The target is a peptidase inhibitor family I36 protein from the Bacillus cereus group, possibly a single domain of it: MFYYEGINDYNNFIMRYGVNTFHEHSNGQGSYFTMSSGDSTNYVGDVWNDRVSSVTIAPRTLIILFSDRNFYGETHRVVNYGNSSKFYTLPRDWSDRTTSIETYNLA

The starting binder is an antibody Fv: VH: QVQLVQSGAEVKKPGASVKVSCKAFGYTFTEYFLHWVRQAPGQGLEWVGWILPDLGITNYAQKFQGRVTMTRDTSISTAYMELSRLRSDDTAVYYCARAGTTGQALAIWGQGTMVTVSS VL: DIQMTQSPSSVSASVGDRVTIACRASESIRKKLNWYQQRPGKAPQLLIYAADDLQSGVPSRFSGSGSGTDFTLTINSLQPEDFATYYCQQTWILLLTFGGGTKLEIK

Co-folded model of the target and the binder:
Amino acid sequence: MFYYEGINDYNNFIMRYGVNTFHEHSNGQGSYFTMSSGDSTNYVGDVWNDRVSSVTIAPRTLIILFSDRNFYGETHRVVNYGNSSKFYTLPRDWSDRTTSIETYNLA
Amino acid sequence: QVQLVQSGAEVKKPGASVKVSCKAFGYTFTEYFLHWVRQAPGQGLEWVGWILPDLGITNYAQKFQGRVTMTRDTSISTAYMELSRLRSDDTAVYYCARAGTTGQALAIWGQGTMVTVSS
Amino acid sequence: DIQMTQSPSSVSASVGDRVTIACRASESIRKKLNWYQQRPGKAPQLLIYAADDLQSGVPSRFSGSGSGTDFTLTINSLQPEDFATYYCQQTWILLLTFGGGTKLEIK
Repeated sequence: MFYYEGINDYNNFIMRYGVNTFHEHSNGQGSYFTMSSGDSTNYVGDVWNDRVSSVTIAPRTLIILFSDRNFYGETHRVVNYGNSSKFYTLPRDWSDRTTSIETYNLA
Repeated sequence: QVQLVQSGAEVKKPGASVKVSCKAFGYTFTEYFLHWVRQAPGQGLEWVGWILPDLGITNYAQKFQGRVTMTRDTSISTAYMELSRLRSDDTAVYYCARAGTTGQALAIWGQGTMVTVSS
Repeated sequence: DIQMTQSPSSVSASVGDRVTIACRASESIRKKLNWYQQRPGKAPQLLIYAADDLQSGVPSRFSGSGSGTDFTLTINSLQPEDFATYYCQQTWILLLTFGGGTKLEIK
């Protein structure tokens, strides 16, 4: 992330540095965990393995969900090109399948 | 076999436009970002932009904003890059490359298309 | 934009030598760094993704390391086919940037 000139650019920095929320239930309810845009995890942990059913996606973020550890297996892509967070219920065939996650900043 | 095959070499005059094609084989064209990268003779790699073929959404390097247009035809699994108002420093090999699922790394590259801009 | 700085710009070495190539990012990119090899007259080929993961089919004499801003590509026991140019590239922000390249020449 580039440091913008002066402290007055702080708001632009915050708008590009997003937080994604991964929810237990398809309606965004239940337990959750978060990942900042650009972060990756090679395993969501024993508690969260195969438990994610919906995602609140940060602005300008690409998320790739993987069915196996270490970014193996089948994948599902979720993209938010907009400037505000977006709620997304995973399709039925991807609910409760996520084991590892990559995220990327789109701009 | 997964493959990207590009159109042939072009010779253009300054001020003209060029349109390079990139045809995909052996994978589902709409599922992956497709990138364009160029390389001037004796120089390094320079990213031009990407297209997401499913929605036709594009993003370009700042240097090329206003001069480059990336499009695709999903019925023939082909991407296009058009560069307008050509100048001599646009002389380069232009590659298309597919991003992979892991690391967004460019694992599959086309053979390159030489574009020469000369008076 | 994230600037990628490679060093050295060129290196001379003999078959059998161990060579190390450095890449530095202008800000933390975590492990979102890829390495490519380009032989003269050929398209680049992916060697390493995610800083330290070898692409399928790449010989084990290649290895990558690093996280954050400082990254290294190491080639153990150089072979004649390794004389090429090497590029690093970040994917922290999908406005891709490459390092300037390191040309590896036979001594």

The site spans target strands bearing Arg77, Glu102 and Tyr104, and loops bearing Asp39, Tyr81 and Leu106. Binder residues are marked heavy or light and numbered sequentially along each chain; unmarked residues are the target's. All structures and binding effects here are computed and await experimental confirmation. Each candidate modifies, and is compared with, the incumbent, the best design so far.

Suppose heavy N59F and light K32S were introduced. What would happen to binding? It is predicted to weaken greatly. Heavy Phe59 rests against Tyr81 and Leu106 but forfeits the asparagine's hydrogen bond to the Leu106 backbone. Light Ser32, apparently too short, loses the lysine's bond to the Gly38 backbone.

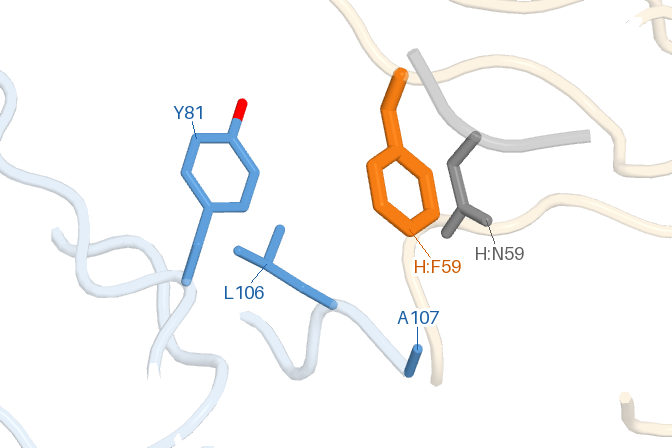
Heavy N59F near Tyr81, Leu106 and Ala107, with the old side chain gray, the new one orange and target residues blue. Here and below, any dashes link polar atoms that lie close in one sampled model; some don't hold up in repeat predictions, and the text doesn't count them.

Would heavy Y32W and L52D make a poorer binder? No, a far better one is predicted, and it becomes the incumbent. Where leucine merely lay against Arg77, heavy Asp52 forms a salt bridge and also hydrogen-bonds to Tyr81. Heavy Phe33 and Trp50 settle against Tyr81, though heavy Glu31 loses its backbone bond to Arg77. Heavy Trp32 makes no lasting contact, so charge pairing seems the likelier explanation.

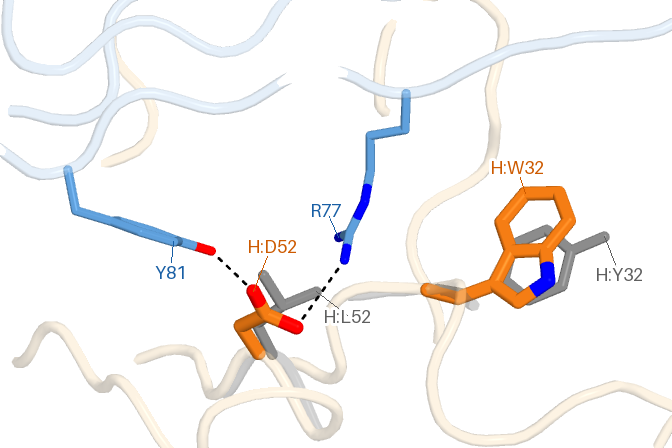
Heavy L52D and Y32W with Arg77 and Tyr81.

Do heavy I57V with light W92R and I93R improve binding? No, predicted binding is far worse. Heavy Val57 still meets Tyr81, but light Arg92 loses the tryptophan's fit against Phe13, Tyr17 and Gly38. Light Arg93 leaves Ala107 and approaches Arg16, where like charges probably repel.

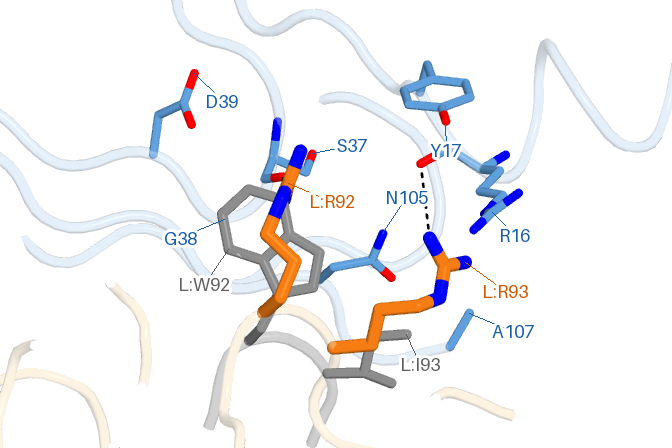
Light W92R and I93R with Arg16, Tyr17, Gly38 and Ala107.

What would heavy D52I and I57V with light W92R do to binding? It is expected to fall sharply. Heavy Ile52 cannot bond to Arg77 or Tyr81, and light Arg92 only grazes Asn105. Heavy Asp54 takes up a salt bridge to Arg77 and heavy Val57 adds contact with Val79, without offsetting the losses.

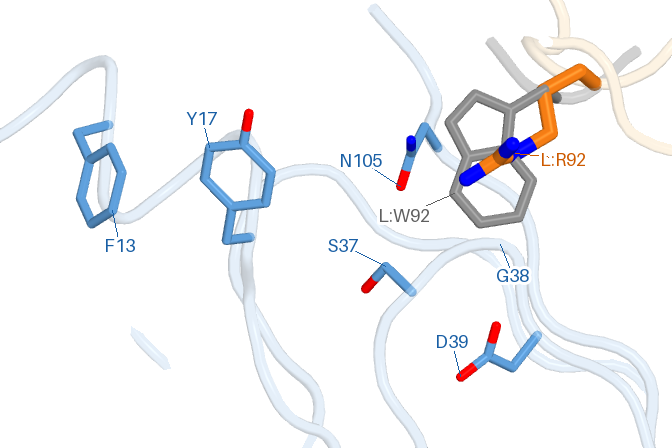
Light W92R with Phe13, Tyr17, Gly38 and Asn105.

Suppose heavy F33S and T101V and light T91N were present. Would binding suffer? Yes, severely in the prediction, which yields no reliable complex. The incumbent's heavy Phe33 lies against Arg77, Tyr81 and Leu106, and heavy Thr101 against Phe66 and Thr75, while light Thr91 skims Tyr104. Losing the ring may matter, but no change is isolated.

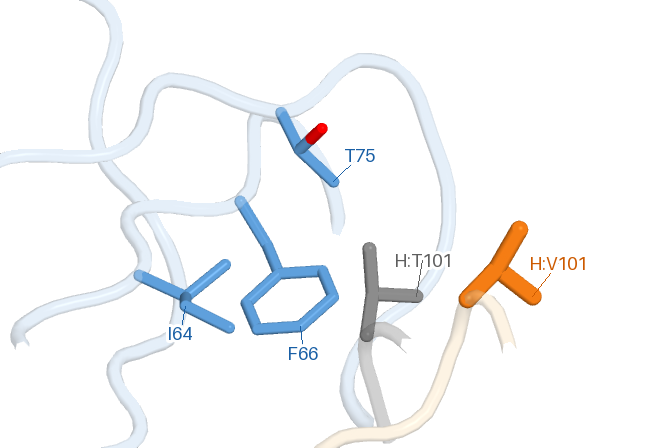
Heavy T101V, overlaid on the incumbent's pose, with Ile64, Phe66 and Thr75.

Do heavy E31W with light E27Y and W92E help? No, predicted binding drops. Light Tyr27 gives up a salt bridge to Arg16 and a hydrogen bond to Tyr17. Light Glu92 retains the tryptophan's hydrogen bonds but not its packing, suggesting that the ring itself contributes. Heavy position 31 stays peripheral.

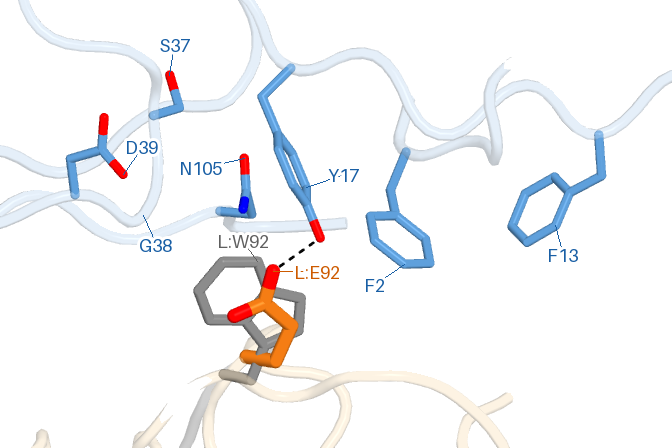
Light W92E with Phe13, Tyr17, Gly38 and Asn105.

What would follow from heavy F33L and T102L? Little change in binding is predicted. Heavy Leu33 loosens contact with Arg77, Tyr81 and Leu106, heavy Leu102 only brushes Phe71, and heavy Gly103 loses its bond to Glu102. New contact between heavy Thr101 and Ile64 may compensate. The incumbent stays.

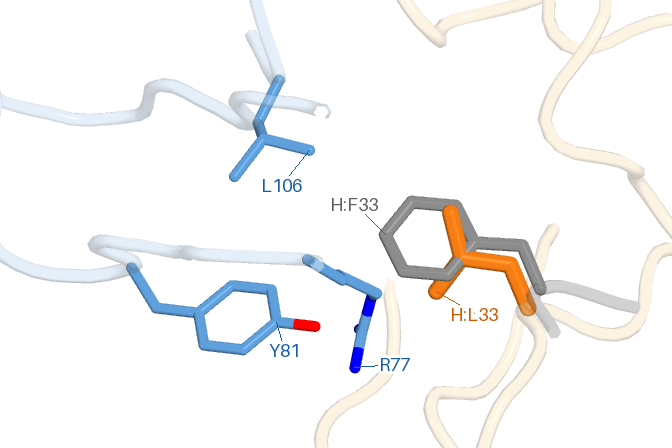
Heavy F33L with Arg77, Tyr81 and Leu106.

Would heavy Q104F with light R30F and W92L make a poorer binder? Yes, a far poorer one, as modelled. Light Phe30 trades the Asp39 salt bridge for contact with Asp9 and Phe13, and light Leu92 keeps only packing against Tyr17. Heavy Phe104 still meets Tyr104 but loses its backbone bond there. Nonpolar contact seems a poor substitute for these polar links.

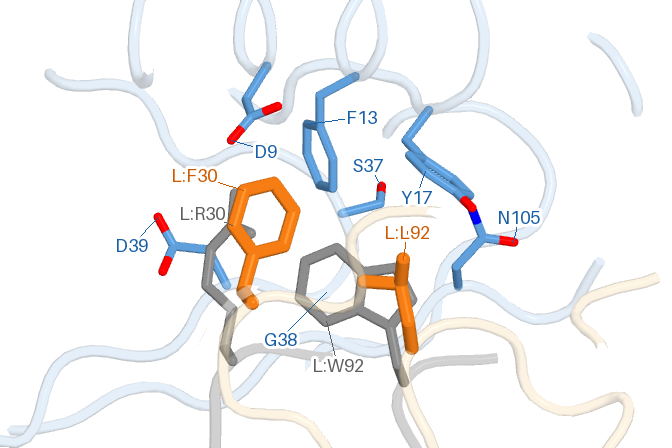
Light W92L and R30F with Asp9, Phe13, Tyr17 and Asp39.

Do heavy T101N with light K32F and I93G strengthen binding? No, it is predicted to be far weaker, with no dependable arrangement. The incumbent's light Lys32 hydrogen-bonds to Ser40 and the Gly38 and Thr103 backbones, which a phenylalanine side chain cannot do. Light Gly93 has no side chain to meet Ala107, and the role of heavy Asn101 is unclear.

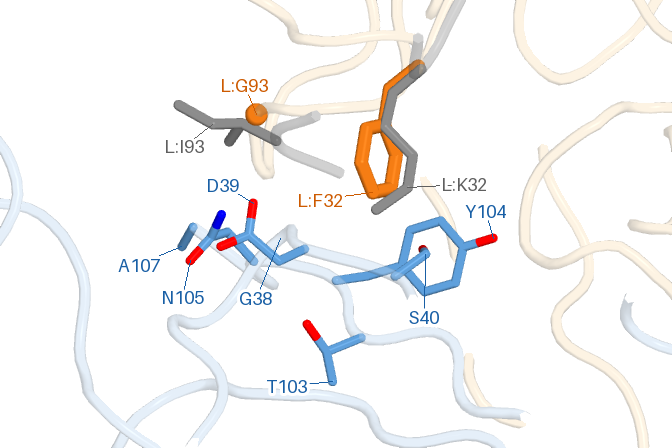
Light K32F and I93G, overlaid on the incumbent's pose, with Gly38, Ser40, Thr103 and Ala107.

Suppose light K32F and I93N were introduced. How would binding respond? It is expected to weaken greatly, again without a settled complex. The recurring phenylalanine suggests that the lysine's polar niche matters, although light Ile93 is lost both times too.

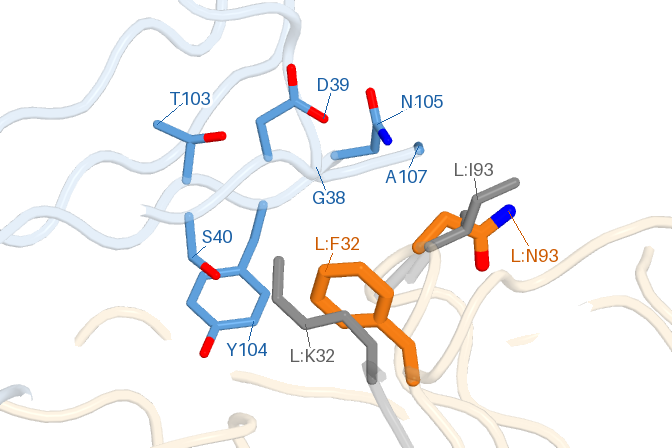
Light K32F and I93N with Gly38, Ser40, Thr103 and Ala107.

Would heavy E31D with light R30I and I93L impair binding? Yes, a large loss is predicted. Heavy Asp31 remains marginal, and light Leu93 keeps Ala107 while adding Asn105. The likelier trouble is that light Ile30 cannot pair with Asp39; heavy Asn59 also loses its bond to Leu106.

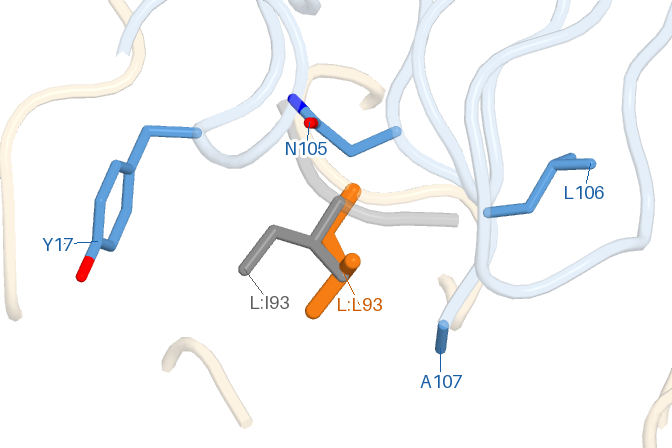
Light I93L with Asn105, Leu106 and Ala107.

Do light R30Y and T91A make it bind better? No, modelled binding is worse. Light Ala91 skims Tyr104 much as threonine did, but light Tyr30 finds no stable partner. The lost Asp39 salt bridge is again a plausible cause, alongside the lost bond from light Lys32 to Ser40.

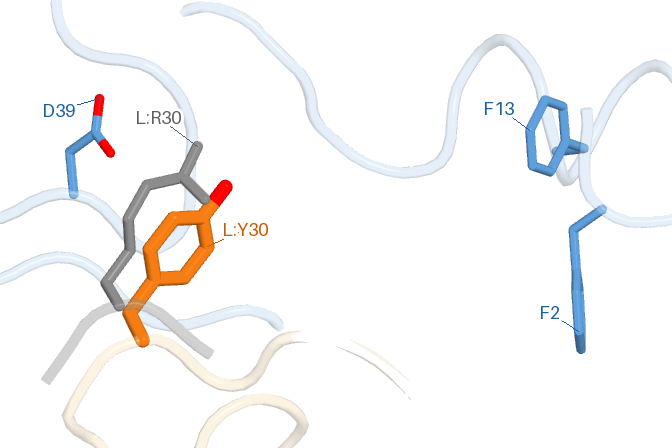
Light R30Y with Phe2, Phe13 and Asp39.

What would heavy I57V and G103T with light I93G do? Predicted binding falls steeply, and the binder cannot be placed reliably. The heavy Gly103 backbone bonds to Glu102 and Tyr104, where branched threonine might crowd the fit. Removing light Ile93 could also be responsible, whereas heavy Val57 kept its Tyr81 contact in earlier candidates.

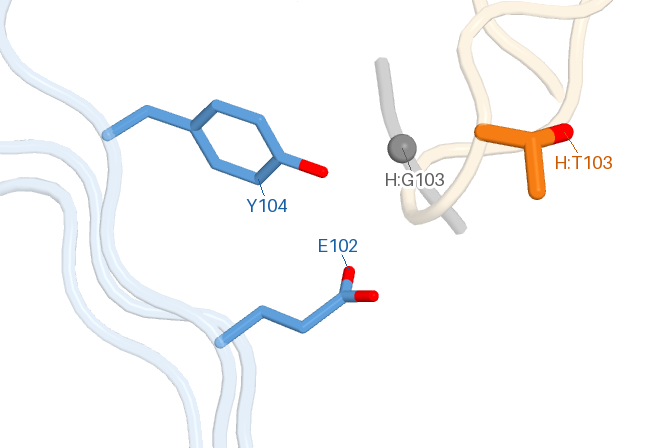
Heavy G103T with Glu102 and Tyr104.

Suppose heavy I57M and G103S and light T91V were present. Would the binder be poorer? No, it is predicted to be about as good, and the incumbent stays. Heavy Met57 still meets Tyr81, light Val91 skims Tyr104, and heavy Ser103 preserves the backbone bonds, so glycine appears dispensable there.

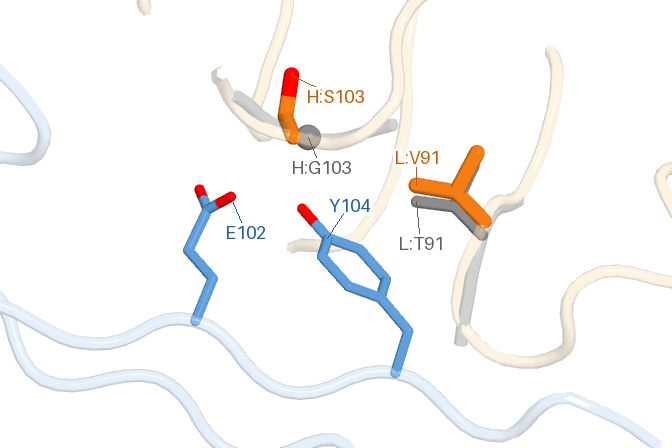
Heavy G103S and light T91V with Glu102 and Tyr104.

Do heavy D52I, T101D and Q104E improve binding? No, the prediction is far worse. Heavy Ile52 again gives up the bonds to Arg77 and Tyr81, and heavy Asp101 draws away from Phe66 and Thr75, perhaps because charge suits that patch poorly. A salt bridge from heavy Glu104 to Arg77 does not rescue the candidate.

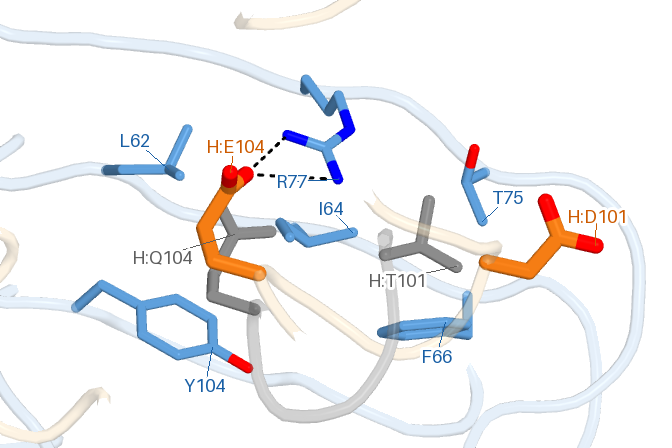
Heavy Q104E and T101D with Phe66, Thr75, Arg77 and Tyr104.

What would happen with heavy W32D, T101Q and T102S? Binding is predicted to improve, making this the incumbent. The longer heavy Gln101 gives up Thr75 but keeps Phe66 and hydrogen-bonds to the Phe71 and Gly73 backbones. Heavy Ser102 bonds to Glu102, which threonine only brushed. These links probably explain the gain, since heavy position 32 still has no lasting contact.

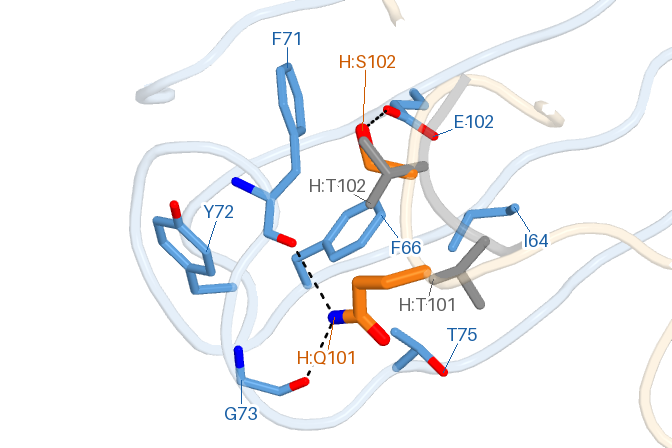
Heavy T101Q and T102S with Phe66, Phe71, Gly73 and Glu102.

Would heavy W50M and D52V make a poorer binder? Yes, a much poorer one is predicted. Heavy Met50 loses the tryptophan's contact with Tyr81, and heavy Val52 cannot bond to Arg77 or Tyr81. Heavy Asp54 again pairs with Arg77 without restoring predicted binding, suggesting that the acid's placement matters.

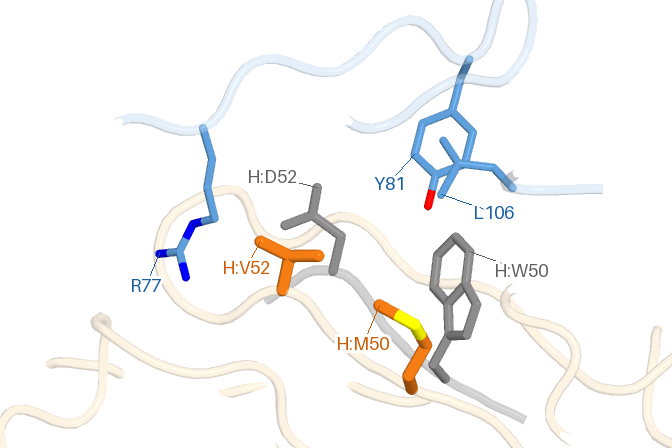
Heavy D52V and W50M with Arg77, Tyr81 and Leu106.

Which design is best overall? It carries heavy Y32D, L52D, T101Q and T102S with the original light chain, and is predicted to bind far better than the start, through a confidently modelled interface: VH: QVQLVQSGAEVKKPGASVKVSCKAFGYTFTEDFLHWVRQAPGQGLEWVGWIDPDLGITNYAQKFQGRVTMTRDTSISTAYMELSRLRSDDTAVYYCARAGQSGQALAIWGQGTMVTVSS VL: DIQMTQSPSSVSASVGDRVTIACRASESIRKKLNWYQQRPGKAPQLLIYAADDLQSGVPSRFSGSGSGTDFTLTINSLQPEDFATYYCQQTWILLLTFGGGTKLEIK

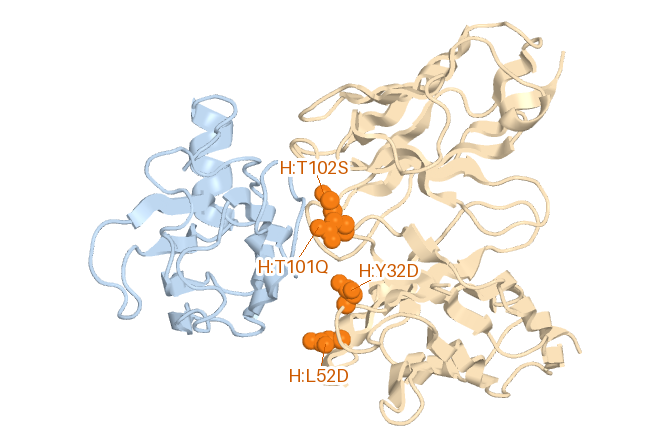
The final complex, with the target pale blue, the binder pale orange and side chains that differ from the start as orange spheres.

What does this target want from a binder? On the heavy chain, the predictions favor aspartate at 52 facing Arg77 and Tyr81, with hydrophobic side chains at 33, 50 and 57 around Tyr81. They also favor hydrogen-bonding partners at heavy Asn59, Gln101 and Ser102, and a small residue at heavy 103. On the light chain, they favor keeping glutamate at 27 opposite Arg16, arginine at 30 opposite Asp39, lysine at 32 in its polar niche, tryptophan at 92 against Tyr17, and aliphatic residues at 93 to 95 along the target's tail.

Because changes came in groups, these individual preferences are inferences. The predictions argue against a nonpolar residue at heavy 52, positive charge beside Arg16, and trading salt bridges or side-chain hydrogen bonds for hydrophobic bulk.